The target is a phage ABA sandwich domain-containing protein from Rufibacter, possibly one domain of it: MMAFEFFLGGYGRSNFWVRLQDGYLHCAEGMGPYVEQEKTVSITDRPVWQNLVVFLENCRWKKKYVEMICDGTQWELNWQTPQQKLKSYGSNHYPADFDQFLILLNACLLEAGFTINQ

The starting binder is a 93-residue miniprotein: GKLHLSQSVYGPAKDIDIGKVTDIVNGYAEAAKKNAKVSPAEAAVLATDPEKAKPILEKLKANGLDLEVEYDPDDDGNVRVKITGIIDKKDLQ

The site is a stretch of the target's β-sheet and its neighbouring loops. The binder's first strand runs along target W17 and R19, its first helix lies against target P33 and Y34, and its second and third strands bring charged side chains to target K63, K64 and E76.

The structures are modelled, and the effect of each substitution is inferred from a prediction, with nothing measured. Each design changes the template, meaning the best binder so far.

Relative to the starting binder, is S6V + A31Q + E70Y predicted to bind more tightly or more loosely? More tightly. Helix residue A31 rests on target P33 and Y34, whereas Q31 packs against target Y34 and V35 and hydrogen-bonds to the backbone of P33 and V35. V6 keeps serine's backbone hydrogen bond to target W17 and adds contact with F7. Y70 gives up a salt bridge to target K87. The new contacts plausibly outweigh that loss, though no substitution can be credited alone. All three enter the template.

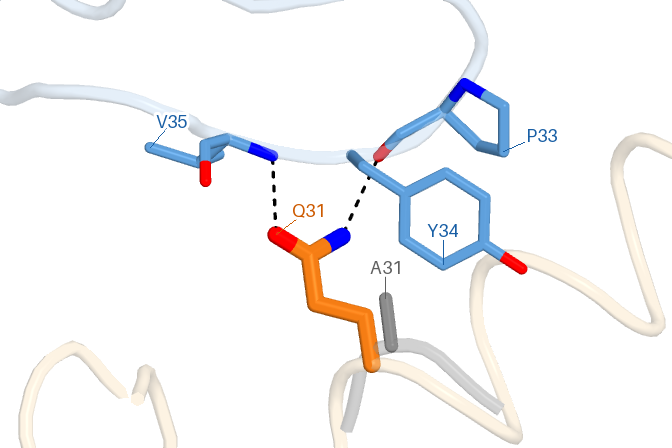
A31Q beside target P33, Y34 and V35, with the old side chain gray, the new one orange and the target's residues blue. Dashes in these pictures mark polar contacts in a single prediction; the text counts only contacts that most of the models share.

How does E30P compare with the template? It probably underperforms by a wide margin. E30, in the first helix, hydrogen-bonds to target Y34, and the proline variant has no reliable modelled pose. Proline cannot make that side-chain bond and may also distort the helix.

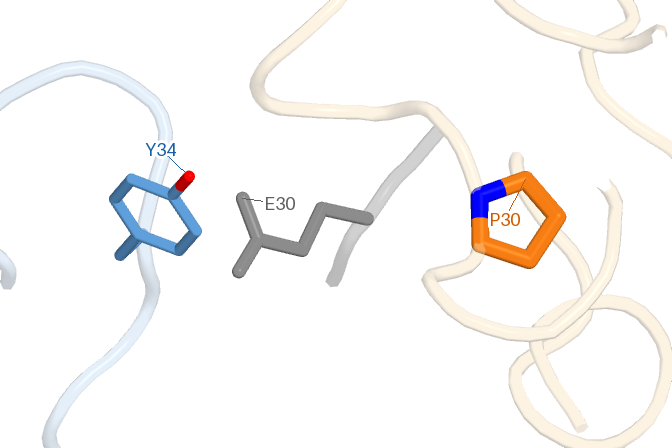
E30P, laid onto the template's pose, with target Y34.

Is L3E expected to be a poorer binder than the template? Yes, far poorer. L3, on the first strand, packs against target A28, V35 and E38; with glutamate, no convincing complex emerges. A carboxylate likely suits neither the two nonpolar residues nor the like charge of E38.

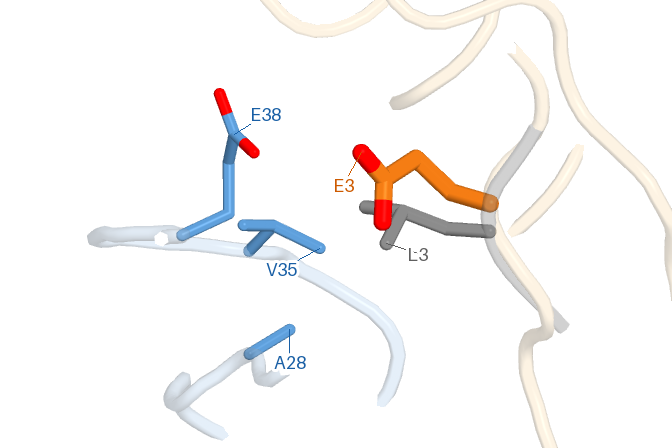
L3E, laid onto the template's pose, with target A28, V35 and E38.

Does Y28H tighten or loosen predicted binding? It loosens it greatly. Both rings pack from the helix onto target P33, but with histidine, binder L3 leaves target A28, and binder Q7 and Q31 lose hydrogen bonds to the backbone of target G32 and P33. The larger tyrosine may hold this region in register.

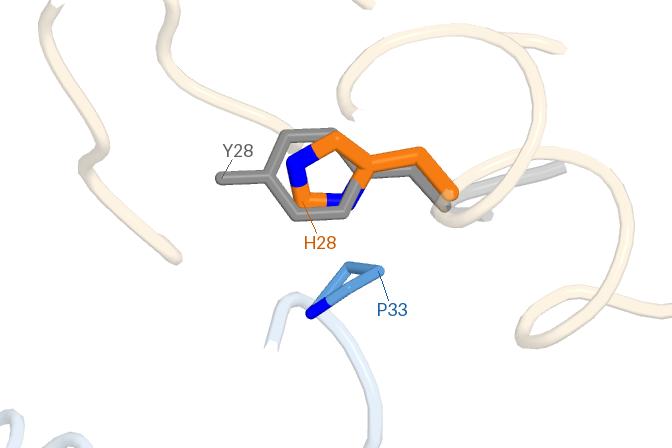
Y28H beside target P33.

How does K89N fare against the template? It probably performs much worse. From a loop near the binder's end, K89 hydrogen-bonds to target H26 and forms a salt bridge with E38. Asparagine is shorter and uncharged, which may be why this variant's placement is uncertain.

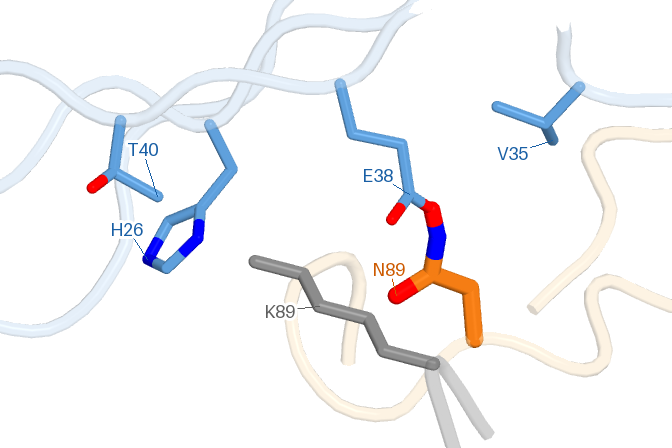
K89N near target H26, V35, E38 and T40.

Is Q31I predicted to be a poorer binder? Yes, by a long way. Isoleucine packs against target P33, Y34 and V35, but cannot replace glutamine's hydrogen bonds to their backbone. Binder E30 also loses its bond to target Y34, and binder Y28 leaves target P33. Nonpolar contact alone seems insufficient here.

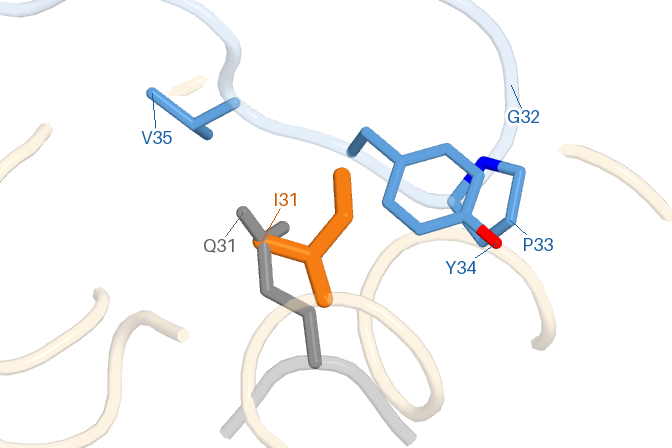
Q31I against target G32, P33, Y34 and V35.

Is the modelled binding of G27E tighter or looser than the template's? Much looser. G27 sits in the helix, just grazing target P33 and Y34, and the glutamate variant finds no dependable pose. The helix may pass too close to the target to leave room for this side chain.

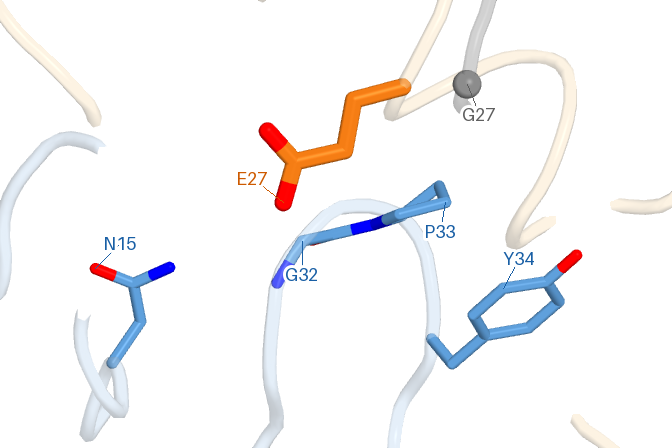
G27E near target N15, G32, P33 and Y34.

What does G27V do at the same position? It probably falls far short of the template. Valine packs on target P33 and Y34, and binder Q7 gains contact with that proline, so the contacts do not explain the drop. With both a charged and a nonpolar replacement faring badly, glycine's small size or backbone freedom may be what matters.

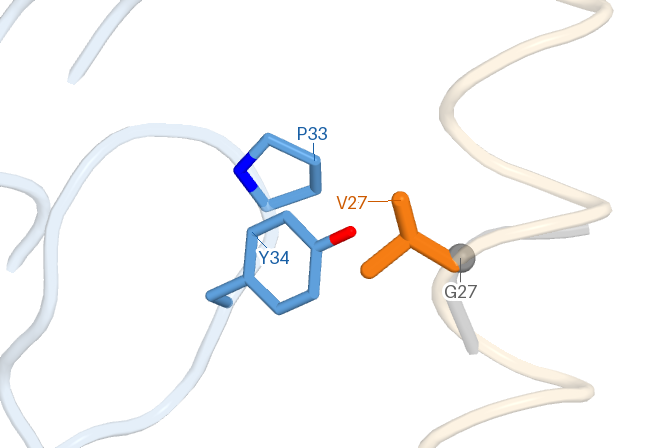
G27V beside target P33 and Y34.

Is V6T expected to bind more poorly than the template? No, it is expected to bind better. Threonine keeps valine's packing on target F7 and its backbone hydrogen bond to W17, while binder K89 loses some packing on target E38. These contacts do not account for the gain, although a similarly branched but more polar residue may suit this strand position. T6 joins the template.

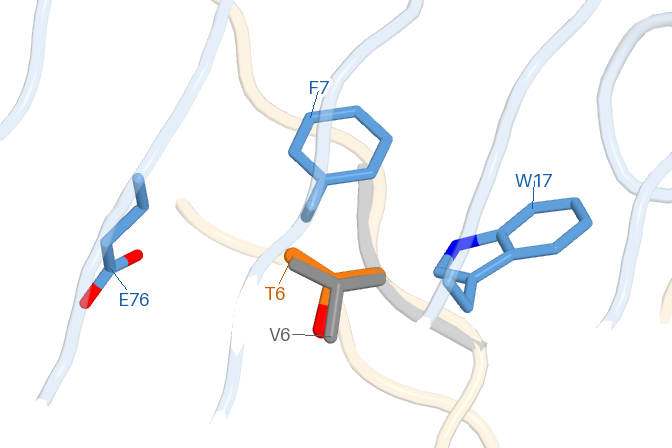
V6T near target F7, W17 and E76.

Does L5A + I24V + D74E make predicted binding tighter or looser? Far looser. In the template, strand residue L5 packs on target W17 and V35, helix residue I24 skims target P33, and D74 on the second strand pairs with target K64. The variant cannot be placed with confidence. Removing leucine's nonpolar bulk is a plausible cause, but the three effects cannot be separated.

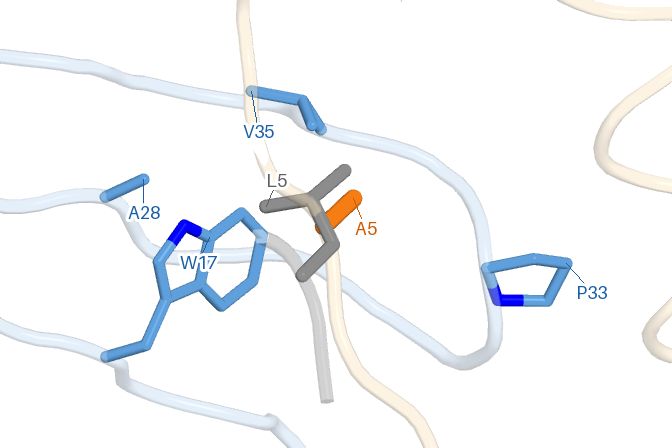
L5A near target W17, A28, P33 and V35.

How does I86Q measure up to the template? It probably does much worse. Neither residue at this third-strand position makes steady contact with the target. Binder N78 gains target M68, but binder Q7 loses a hydrogen bond to target N15 and binder D76 a salt bridge to target K64. The effect looks indirect, perhaps arising from disturbed packing within the binder.

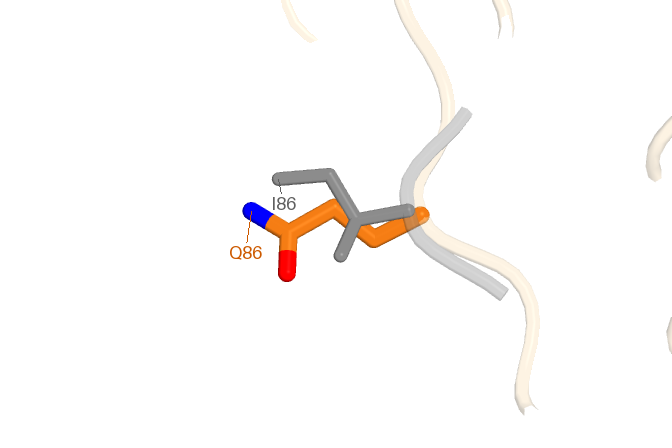
I86Q, with no target residue close enough to be drawn.

Is K20Y a poorer binder in the prediction? No, a better one. K20, in the helix, packs on target Y11 and forms a salt bridge with D71. Tyrosine keeps only the Y11 contact. Binder I24 now packs on target G32 and P33, while binder Q7 loses its bond to the G32 backbone. Aromatic packing and a closer helix may outweigh the lost polar contacts. Y20 is carried into the template.

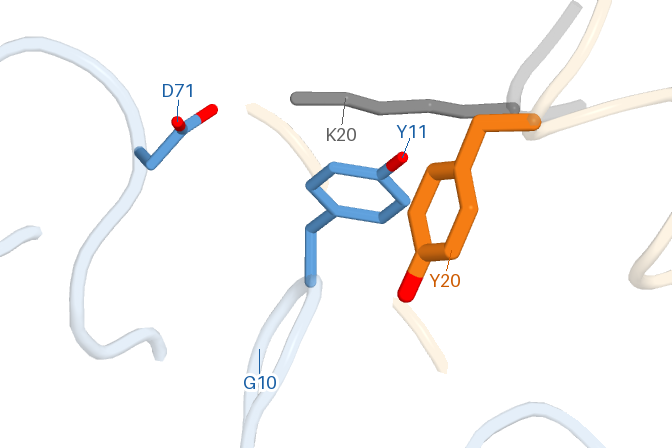
K20Y near target G10, Y11 and D71.

Is N78L predicted to bind more tightly or more loosely? Neither; it roughly matches the template. Both side chains pack from the third strand onto target M68. Binder P12 gains contact with that methionine while binder D76 loses its salt bridge to target K64, possibly an even trade. The template keeps N78.

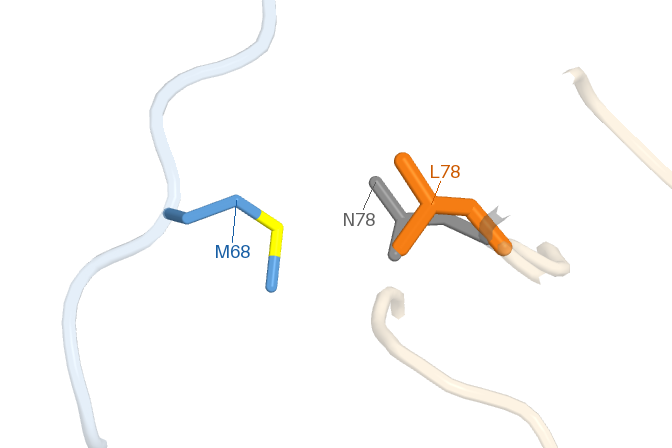
N78L beside target M68.

How does K2S + Q31Y + N78V compare with the template? It probably underperforms severely. S2 loses lysine's backbone hydrogen bond to target R19, while V78 still touches target M68. Y31 packs on target V35 and hydrogen-bonds to E38, but abandons glutamine's bonds to the target backbone. That loss echoes Q31I, though the other substitutions may share the blame.

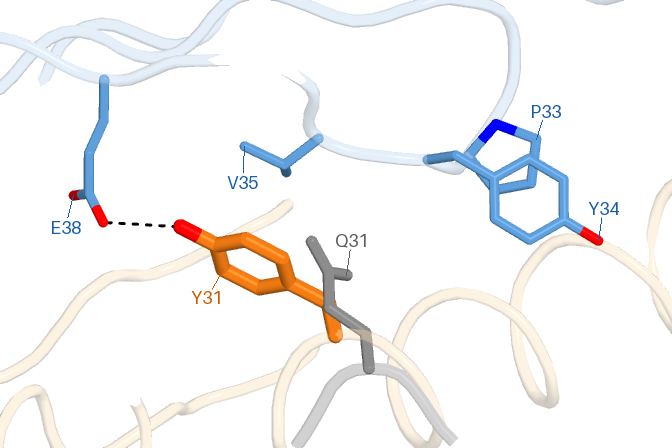
Q31Y near target P33, Y34, V35 and E38.

Is T6R + Q7R + E30K expected to be a poorer binder? Yes, much poorer. R6 keeps threonine's contacts and adds salt bridges to target E5 and E76. R7 keeps the hydrogen bond to target N15 and reaches the backbone of G10 and G32. K30, however, loses the bond to target Y34, and binder I24 leaves target G32. A disturbed helix could outweigh the new polar contacts, but no single cause is isolated.

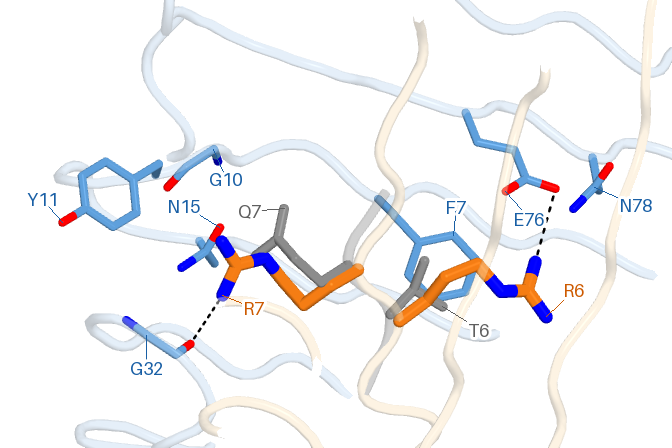
Q7R and T6R near target F7, G10, N15, G32 and E76.

On the template that now carries T6 and Y20, is G27E a tighter or a looser binder? It is again predicted to be far looser. This time glutamate is modelled against target P33 and Y34, which glycine only brushes. Binder I24 loses target G32 and binder E30 its bond to target Y34, consistent with a side chain nudging the helix out of place.

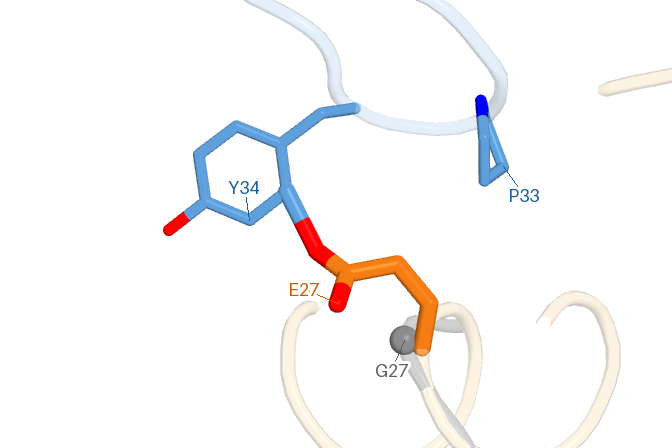
G27E beside target P33 and Y34.

How does K2Q affect the binder? It probably performs about as well as the template. Both residues make the first strand's backbone hydrogen bond to target R19, an interaction that needs no charge on the side chain. K2 stays.

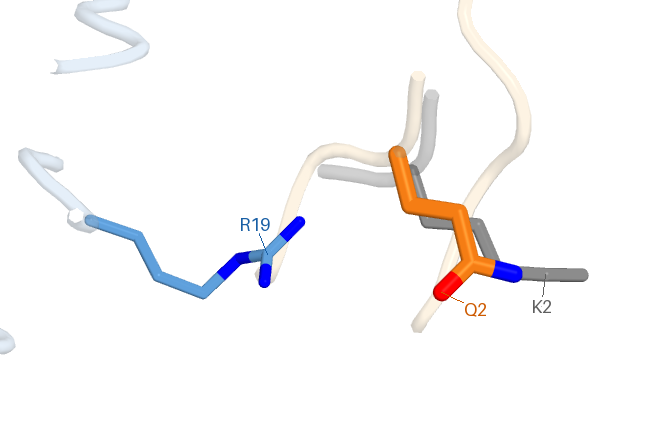
K2Q beside target R19.

Is D72Y modelled as a poorer binder? No, as a roughly equivalent one. In this template, D72 on the second strand only grazes target K63 and Y89, and tyrosine makes no lasting contact. There appears to be little to lose or gain, and D72 is retained.

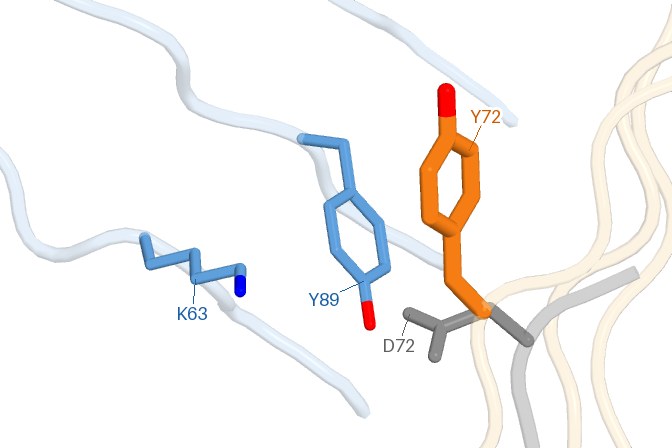
D72Y near target K63 and Y89.

Does S8R + P12R + K89V tighten or loosen predicted binding? It loosens it sharply. Strand residue S8 scarcely meets the target, whereas R8 packs on target Q74, E76 and Y89 and forms a salt bridge with E76. In the following loop, R12 loses proline's faint contact with target M68. V89 touches target V35 but gives up lysine's bonds to H26 and E38. That loss recalls K89N, although its share here is unknown.

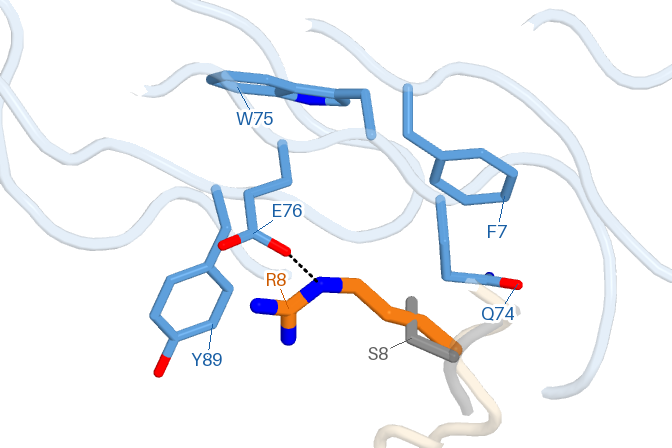
S8R near target F7, Q74, W75, E76 and Y89.

The best design overall is the one produced by K20Y, carrying S6T + K20Y + A31Q + E70Y relative to the start. It has a confidently modelled interface and is predicted to bind far better than the starting binder: GKLHLTQSVYGPAKDIDIGYVTDIVNGYAEQAKKNAKVSPAEAAVLATDPEKAKPILEKLKANGLDLEVYYDPDDDGNVRVKITGIIDKKDLQ

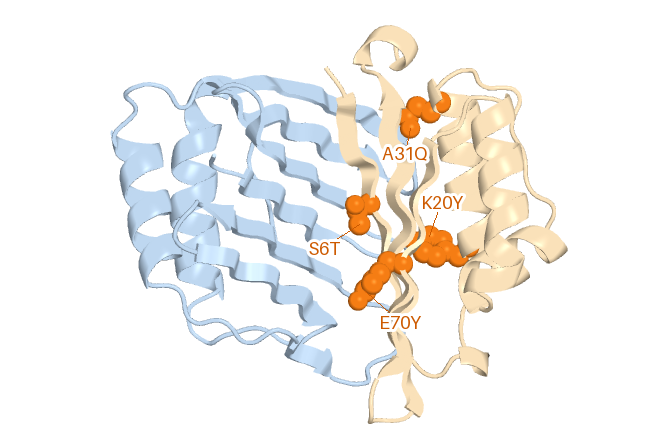
The final complex, with the target pale blue, the binder pale orange and the side chains that differ from the start as orange spheres.

For this target, the predictions favor a first strand whose backbone pairs with target R19 and W17 through binder positions 2 and 6. Position 2 takes lysine or glutamine, and threonine is preferred to valine at 6. Nonpolar L3 covers target A28, and L5 covers target W17 and V35, though L5 is only changed alongside other residues.

Along the helix, they favor tyrosine at 20 against target Y11, glycine at 27, tyrosine at 28 on target P33, E30 bonding to target Y34, and Q31 bonding to the backbone of target P33 and V35. Farther along the binder, they favor a long, positive K89 reaching target H26 and E38, and nonpolar I86, which may support the fold. Binder D74, D76, R80 and K82 supply salt bridges to target K64 and E76, although none is tested alone. Positions 72 and 78 tolerate tyrosine and leucine respectively.

The predictions argue against an acid at 3, added bulk at 27, histidine at 28, proline at 30, and replacements that sacrifice the polar bonds of 31 or 89. Extra contacts are no guarantee of stronger predicted binding, especially when the helix loses its fit against target G32 through V35.